# A nanobody against the acidic strand surface of RodA

The surface covered in this study belonged to the rod shape-determining protein RodA from Neisseriaceae. It comprised a strand rich in acidic residues, neighbouring loops and strands, part of a helix, and a chain end bearing glutamates and a tyrosine. The binder was a nanobody of 125 residues.

Target sequence, possibly a single domain of the protein: MQIDEIRDKQGLWIEEIDTGVIMVNGQQYIRPVCITTTEVLPLDKNAAEELTIEDFTQAMQEQPEVILIGTGSKHVFIHPRLTAQLAAKGIGVESMTTAAACRTFMVLRSEGRAVWAWLWPLTEEY

Starting nanobody: EVQLVESGGGLVQPGGSLRLSCAASGFTISNYYMSWVRQAPGKGLEWIGRILPSGDTLYNPSLKSLVTISRDNSKNTLYLQMNSLRAEDTATYYCARRSYRIRILTGETEYTEYWGQGTTVTVSS

Computed backbone of the complex, before any changes:
Amino acid sequence: MQIDEIRDKQGLWIEEIDTGVIMVNGQQYIRPVCITTTEVLPLDKNAAEELTIEDFTQAMQEQPEVILIGTGSKHVFIHPRLTAQLAAKGIGVESMTTAAACRTFMVLRSEGRAVWAWLWPLTEEY
Amino acid sequence: EVQLVESGGGLVQPGGSLRLSCAASGFTISNYYMSWVRQAPGKGLEWIGRILPSGDTLYNPSLKSLVTISRDNSKNTLYLQMNSLRAEDTATYYCARRSYRIRILTGETEYTEYWGQGTTVTVSS
């Protein structure tokens, strides 16, 4: 990973995912994470369904335009009350699979938009 | 040639413990994602867990309290420790070398799989 040696201070990018792993700026994360404009923060919630408004306190203070929720291997809708509470603060919320959330995050970042992502790694299913 | 050979299976009483081994040849196990998977009679495959090149482990949440995955890099061997075994843990246990990646910008997927022949664990009184 020597292609973008000057990239360190300019933001976070999601390079790849694997079962149980999310790769951000060359770093492997094996647990759920929140990716802000500048930080990768661990999440202690096992599933997106466990999210409450308290999980978004920092986002409500920093006011990203959009929050993406990558719910793992399968798309899971988040509770509409939570979406409405964030919309009342001017924050858009979209839930999708983690792979789709990672791709959408990278597109929105390339457009200069303030996007944060809550990501649950993919799980192995047989 | 890549080979994975599981061993350590057998008959064990309920409540017992068992340690399975997977001897790898043809590659260095610490350079690859390594997994344990099981298949109970008449059922599909059930993922147990995975060890990353970093040494970090990931487990099926339903099995997390019952199993521990480890490796000995000097012996090129993967281990599965199982405790408090129950009749429903009767299965054939496989180790596998698997990598399943999605590159985000291109959408390209890349995966490889090598499997052992399995070792059978029977939990019965």

Residues are numbered sequentially along each chain, not by an antibody scheme. At the start, the nanobody's third binding loop, CDR3, ran along target residues E15 to D18 and reached the helix at C102, R103 and M106. CDR1 met target D18, CDR2 covered D18 to V21 and I30, and the framework and the base of CDR3 held E124 and Y126.

All structures and binding outcomes described here came from computation, and none was measured. Each step edited the working design, meaning the best design up to that point.

## Step 1

The binder received two edits, N to D at position 31 in CDR1 and Y to R at position 100 in CDR3. N31 had no stable contact with the target, while the backbone of Y100 hydrogen-bonded to target D18. Predicted affinity rose, and both edits entered the working design.

R100 kept the backbone bond and added a salt bridge to target E125, whereas D31 found no partner. Binder R98 gained a hydrogen bond to the E125 backbone, although it and binder W115 lost contact with target Y126. A positive charge amid acidic groups was a plausible source of the gain, but the edits were not tested separately.

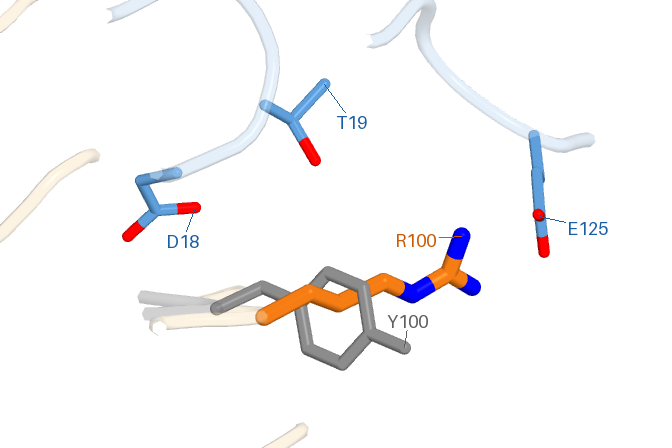
Y to R at position 100, with the old side chain in gray, the new one in orange, and target D18, T19 and E125 in blue. Dashes in these pictures mark polar contacts in a single prediction; the text follows the consensus of the predictions, so the two can differ.

## Step 2

Both edits lay in CDR3: R to S at position 98 and G to L at position 107. R98 had formed a salt bridge with target E124 and a hydrogen bond to the backbone of E125, and G107 had only grazed target R103. The variant scored far below the working design and was dropped.

L107 packed against target R103, but S98 merely brushed Y126. Losing the arginine's polar contacts probably outweighed any benefit from the new packing, though this step alone could not apportion the effect.

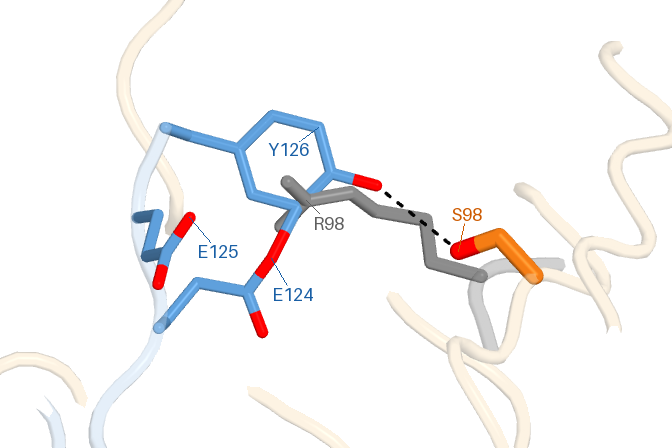
R to S at position 98, beside target E124, E125 and Y126.

## Step 3

The edit was R to D at position 101, a CDR3 residue that had rested against target E16. The predicted effect was strongly negative, and R101 stayed.

The variant could not be placed reliably on the target, so its contacts were unknown. A reasonable inference was that the new carboxylate repelled E16 and the acidic strand around it.

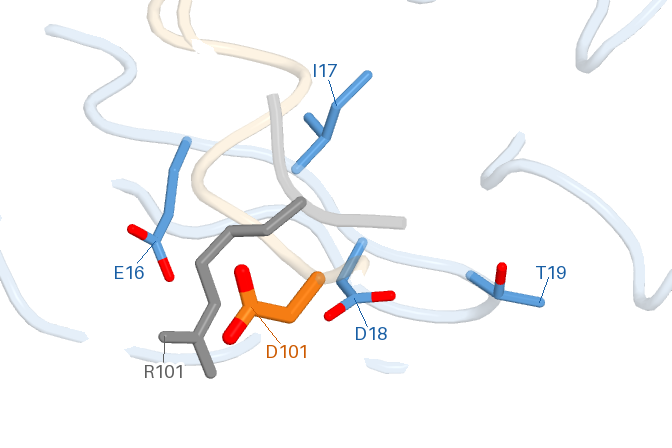
R to D at position 101, with the variant overlaid on the earlier pose near target E16, I17, D18 and T19.

## Step 4

The edit R to G at position 98 removed the side chain of the residue that had engaged target E124 and the E125 backbone. Predicted affinity fell steeply, leaving the working design unchanged.

No dependable model of the complex emerged. Glycine could offer no charge to E124, and its flexibility may also have loosened the base of CDR3.

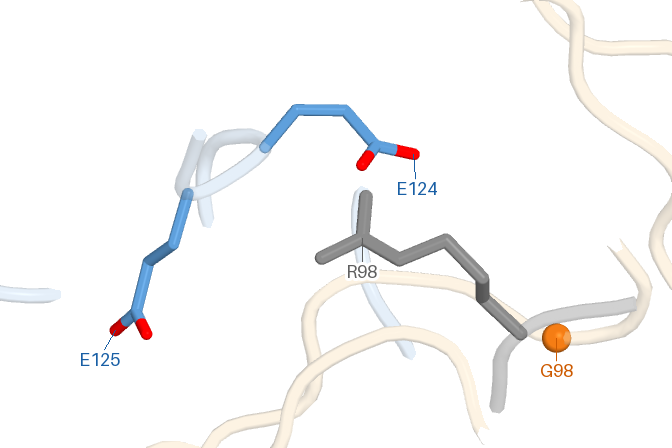
R to G at position 98, with the variant superimposed on the earlier pose beside target E124 and E125.

## Step 5

A charge was reversed by the edit R to E at position 100. The arginine had paired with target E125 and bonded through its backbone to D18. This variant was predicted to bind more weakly and was not kept.

E100 preserved the backbone bond but lost the salt bridge. Binder R50 and S99 lost their polar links to target D18, and R98 exchanged its bond to the E125 backbone for one to Y126. New hydrogen bonds from binder S35 and W47 to target E124 did not make up the difference. The likely fault was a negative charge among the target's carboxylates.

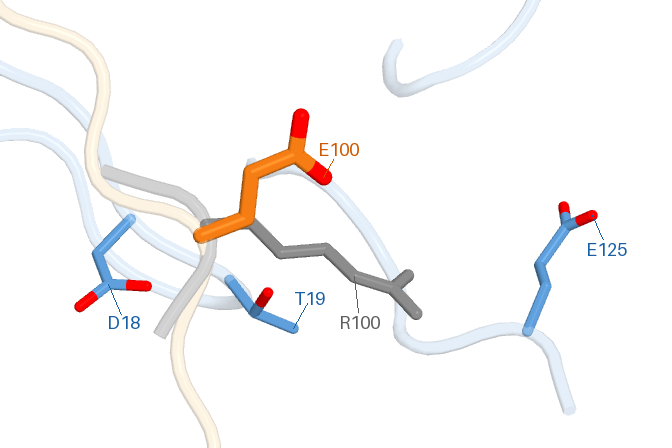
R to E at position 100, shown with target D18, T19 and E125.

## Step 6

The edit R to S at position 98 was now made alone, again replacing the partner of target E124 and the E125 backbone. The modelled interface deteriorated sharply, and the arginine was retained.

S98 made no lasting contact, and the salt bridge between binder R100 and target E125 also disappeared. Serine was therefore enough to cause a large loss without the leucine of step 2, probably because a short, neutral side chain could not hold the target's acidic tail.

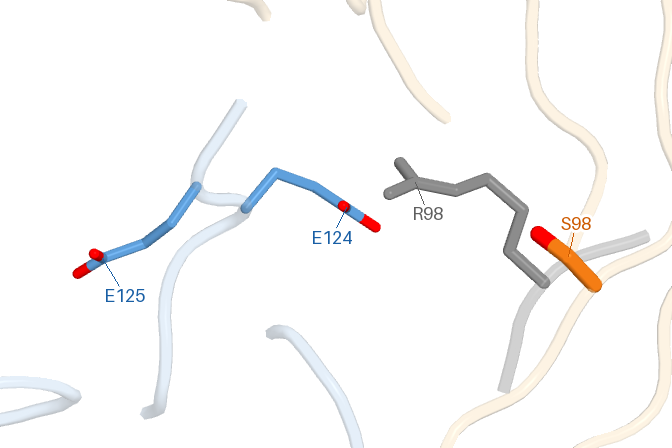
R to S at position 98, next to target E124 and E125.

## Step 7

This step combined S to Y at position 54 in CDR2 with R to F at position 98. S54 had lightly touched target Q28, and R98 had bonded to E124 and E125. Predicted affinity fell a long way, so neither edit was carried forward.

The binder's placement was too uncertain for contacts to be read. Removing the arginine could have sufficed, given the earlier steps, and the effect of tyrosine at position 54 remained unresolved.

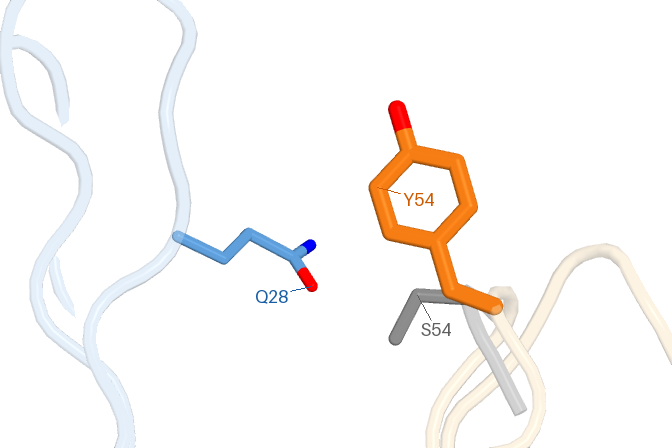
S to Y at position 54, with the variant overlaid on the earlier pose near target Q28.

## Step 8

The edit L to V at position 52 shortened a CDR2 side chain that had packed against target V21. The variant was predicted to bind much more weakly, and leucine stayed.

V52 had no consistent contact, and the binder shifted on the target. Its Y33 moved from target D18 to T19 and G20. In the framework, L45 lost its packing against target Y126 and W47 its packing against E124, although S35 gained a hydrogen bond to E124. Leucine's extra reach apparently helped to seat the whole binder, which would explain why so conservative an edit had distant effects.

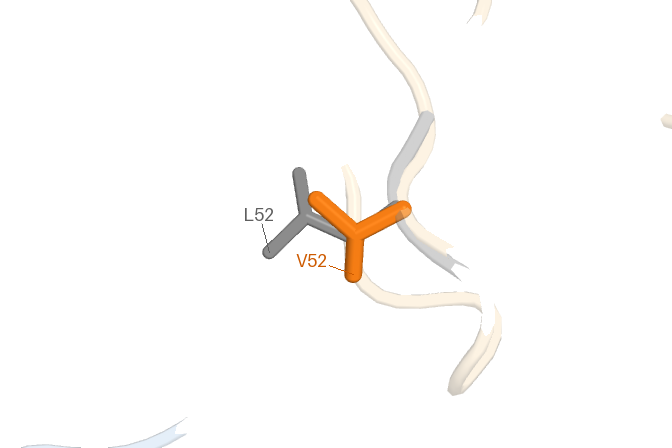
L to V at position 52, with the old binder overlaid on the new pose and no target residue near enough to be drawn.

## Step 9

In CDR1, the edit was Y to H at position 33, where the tyrosine had lain against target D18. The modelled interface improved, and H33 joined the working design.

Histidine still packed against D18. Binder S54 gained a hydrogen bond to target Q28, while R100 lost its salt bridge to E125, suggesting that this pairing was dispensable. The smaller ring may have fitted better beside the aspartate and let CDR2 settle closer to the target.

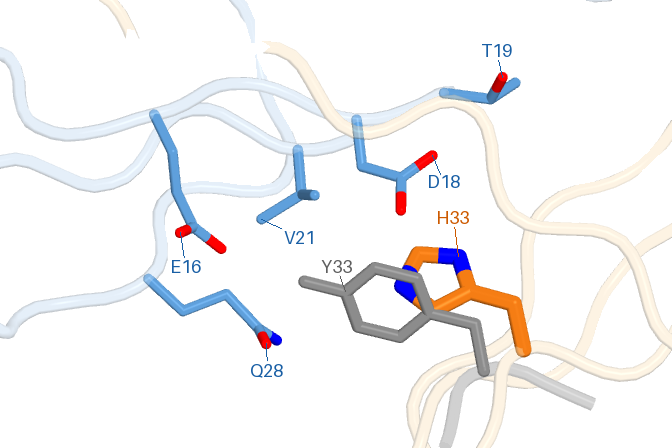
Y to H at position 33, among target E16, D18, T19, V21 and Q28.

## Step 10

Next came R to L at position 98, whose arginine formed a salt bridge with target E124 in the updated working design. The predicted effect was negative, and the edit was discarded.

L98 packed against target Y126, but the salt bridge was gone, as was the bond from binder S54 to target Q28. The loss was milder than with serine or glycine, albeit against a different working design. Hydrophobic contact with the tyrosine may have partly compensated for the missing charge.

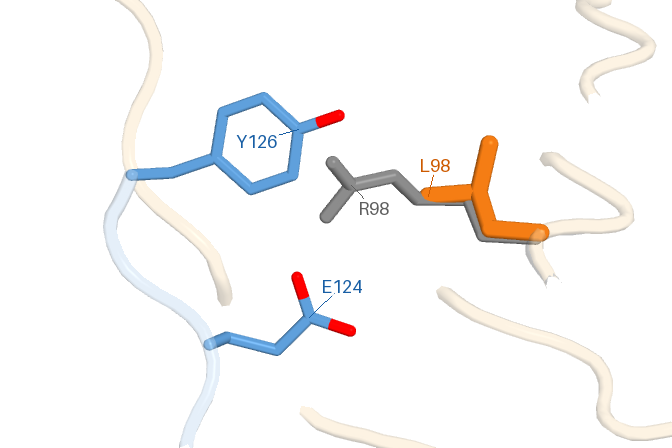
R to L at position 98, with target E124 and Y126.

## Step 11

The edit R to H at position 50 altered a CDR2 residue that by now packed against target T19 and formed a salt bridge with E124. The variant scored below the working design, which kept R50.

H50 touched E124 without forming a salt bridge. Binder H33 moved from target D18 to T19, binder P53 replaced D56 against target I30, and the S54 bond to Q28 was lost. Being shorter and mostly uncharged, histidine was probably a poor substitute in this acidic setting.

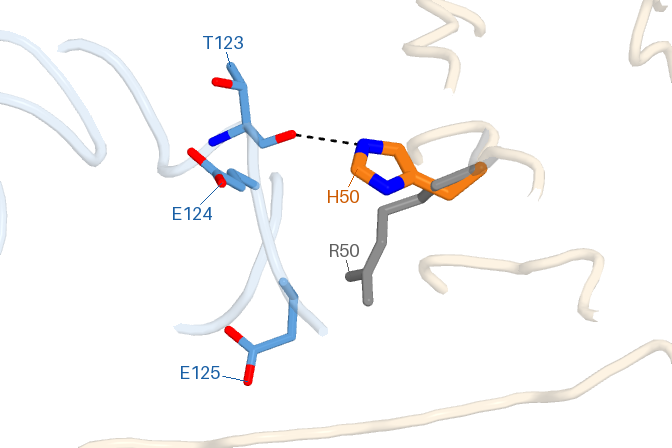
R to H at position 50, with the old binder superimposed on the new pose beside target T123, E124 and E125.

## Step 12

Two edits were paired, H to A at position 33 and R to E at position 100. Both old residues had contacted target D18, H33 by packing and R100 through its backbone. Predicted affinity fell, and neither edit was adopted.

A33 lost touch with the target, while E100 kept the backbone bond. Binder S35 and L52 gained contacts with target E124 and I30 respectively, and binder S54 and L58 lost theirs with Q28 and G20. Glutamate had already been unfavourable alone, so any cost of alanine could not be separated out.

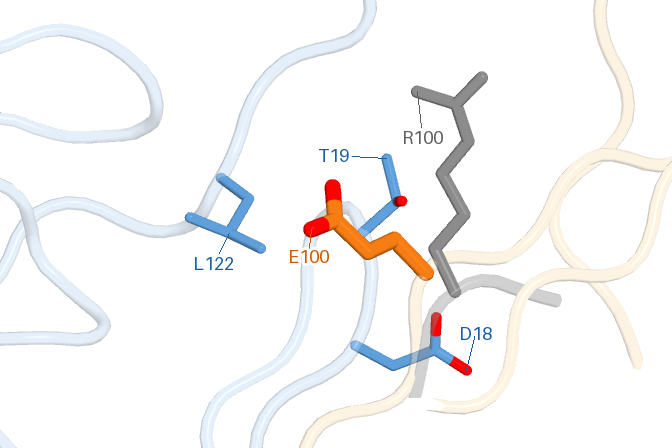
R to E at position 100, near target D18, T19 and L122.

## Step 13

Adjacent CDR3 residues became aromatic through R to Y at position 100 and R to F at position 101. The first arginine had bonded through its backbone to target D18, and the second had leaned on E16. The modelled interface deteriorated greatly, and both arginines remained.

No trustworthy binding arrangement was found. Removing two positive charges probably weakened attraction to the acidic strand, although the share of each edit was unknown.

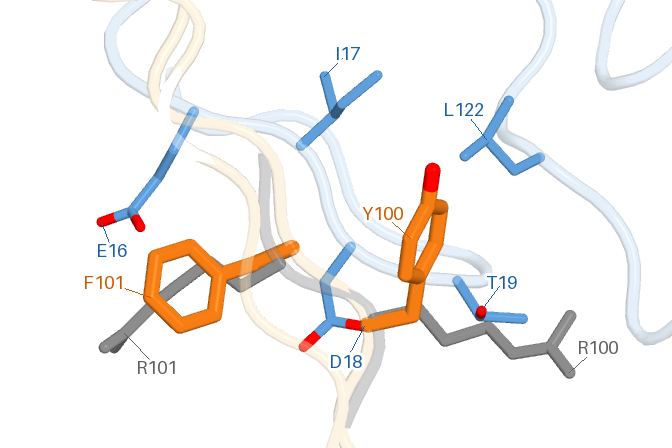
R to Y at position 100 and R to F at position 101, with target E16, I17, D18, T19 and L122.

## Step 14

The edit was I to A at position 104 in CDR3. The isoleucine had nestled between target residues I14 to E16 and I17 on one side and helix residues C102 and M106 on the other, with its backbone bonded to that of E15. The variant scored far below the working design and was set aside.

A104 retained the backbone bond but packed only against target I14 and C102, and binder R101 lost contact with E16. Backbone pairing alone thus seemed insufficient, and the space between strand and helix appeared to need a bulky hydrophobic group.

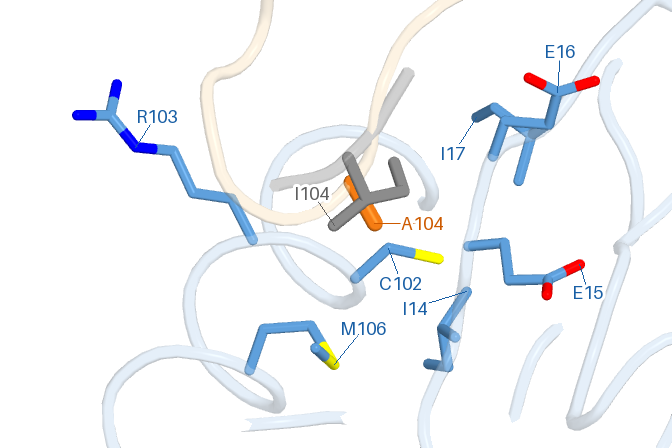
I to A at position 104, amid target I14, E15, E16, I17, C102, R103 and M106.

## Step 15

The binder's CDR3 received I to K at position 102 and R to K at position 103. I102 had packed against target I17 and paired with its backbone, while binder R103 had only skimmed target E15 and E16. The predicted effect was heavily negative, and the working design stood.

The complex could not be modelled with confidence. Putting a charge against nonpolar I17 seemed a likelier cause than exchanging one basic residue for another, but neither edit was tried alone.

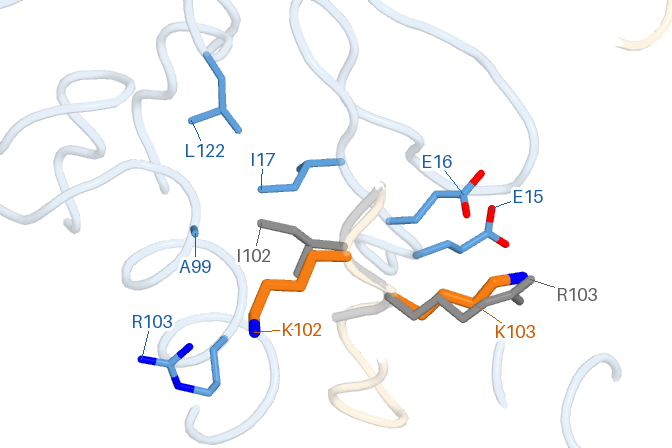
I to K at position 102 and R to K at position 103 of the binder, with target E15, E16, I17, A99, R103 and L122.

## Step 16

The edit S to T at position 99 added a methyl group to a CDR3 residue in marginal contact with target D18. The variant was predicted to bind more tightly and became the working design.

T99 touched D18 just as lightly, so its contacts did not explain the gain. Threonine's preference for extended backbone conformations may have steadied the loop along the target strand.

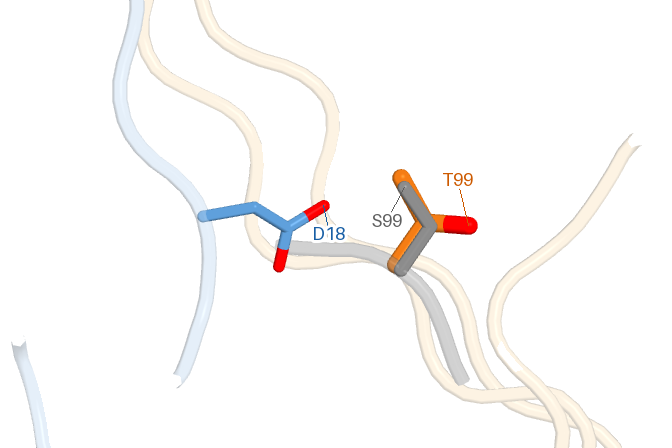
S to T at position 99, beside target D18.

## The final design and what the predictions favoured

The best design overall was that of step 16. It carried N to D at position 31, Y to H at position 33, S to T at position 99 and Y to R at position 100. It scored far above the starting nanobody, and its interface was modelled with confidence.

Final nanobody: EVQLVESGGGLVQPGGSLRLSCAASGFTISDYHMSWVRQAPGKGLEWIGRILPSGDTLYNPSLKSLVTISRDNSKNTLYLQMNSLRAEDTATYYCARRTRRIRILTGETEYTEYWGQGTTVTVSS

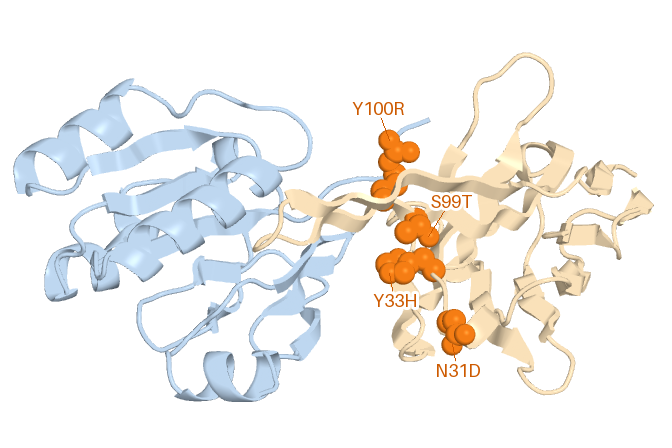
The whole final complex, with the target in pale blue, the binder in pale orange, and side chains that differ from the start as orange spheres.

The predictions favoured a binder that met this target's acidic groups with long, positive side chains. In the final model, binder R98 and R50 formed salt bridges with target E124, and binder R101 and R103 engaged E16. Arginine was also preferred to glutamate at position 100, though its salt bridge did not persist.

They also favoured hydrophobic side chains of sufficient size. Binder I102 and I104 combined backbone pairing with packing along the target strand, and I104 reached the helix as well. Leucine was much preferred to valine at position 52, even though its contact with target V21 was not evident in the final model. Framework V37, L45, W47 and W115 surrounded target Y126 but were never varied. Beside target D18, histidine was favoured over tyrosine at position 33, and threonine over serine at position 99.

On these predictions, the things to avoid were acidic residues at positions 100 and 101, loss of arginine at 98 or 50, smaller side chains at 52 or 104 and, less certainly, a charge at 102.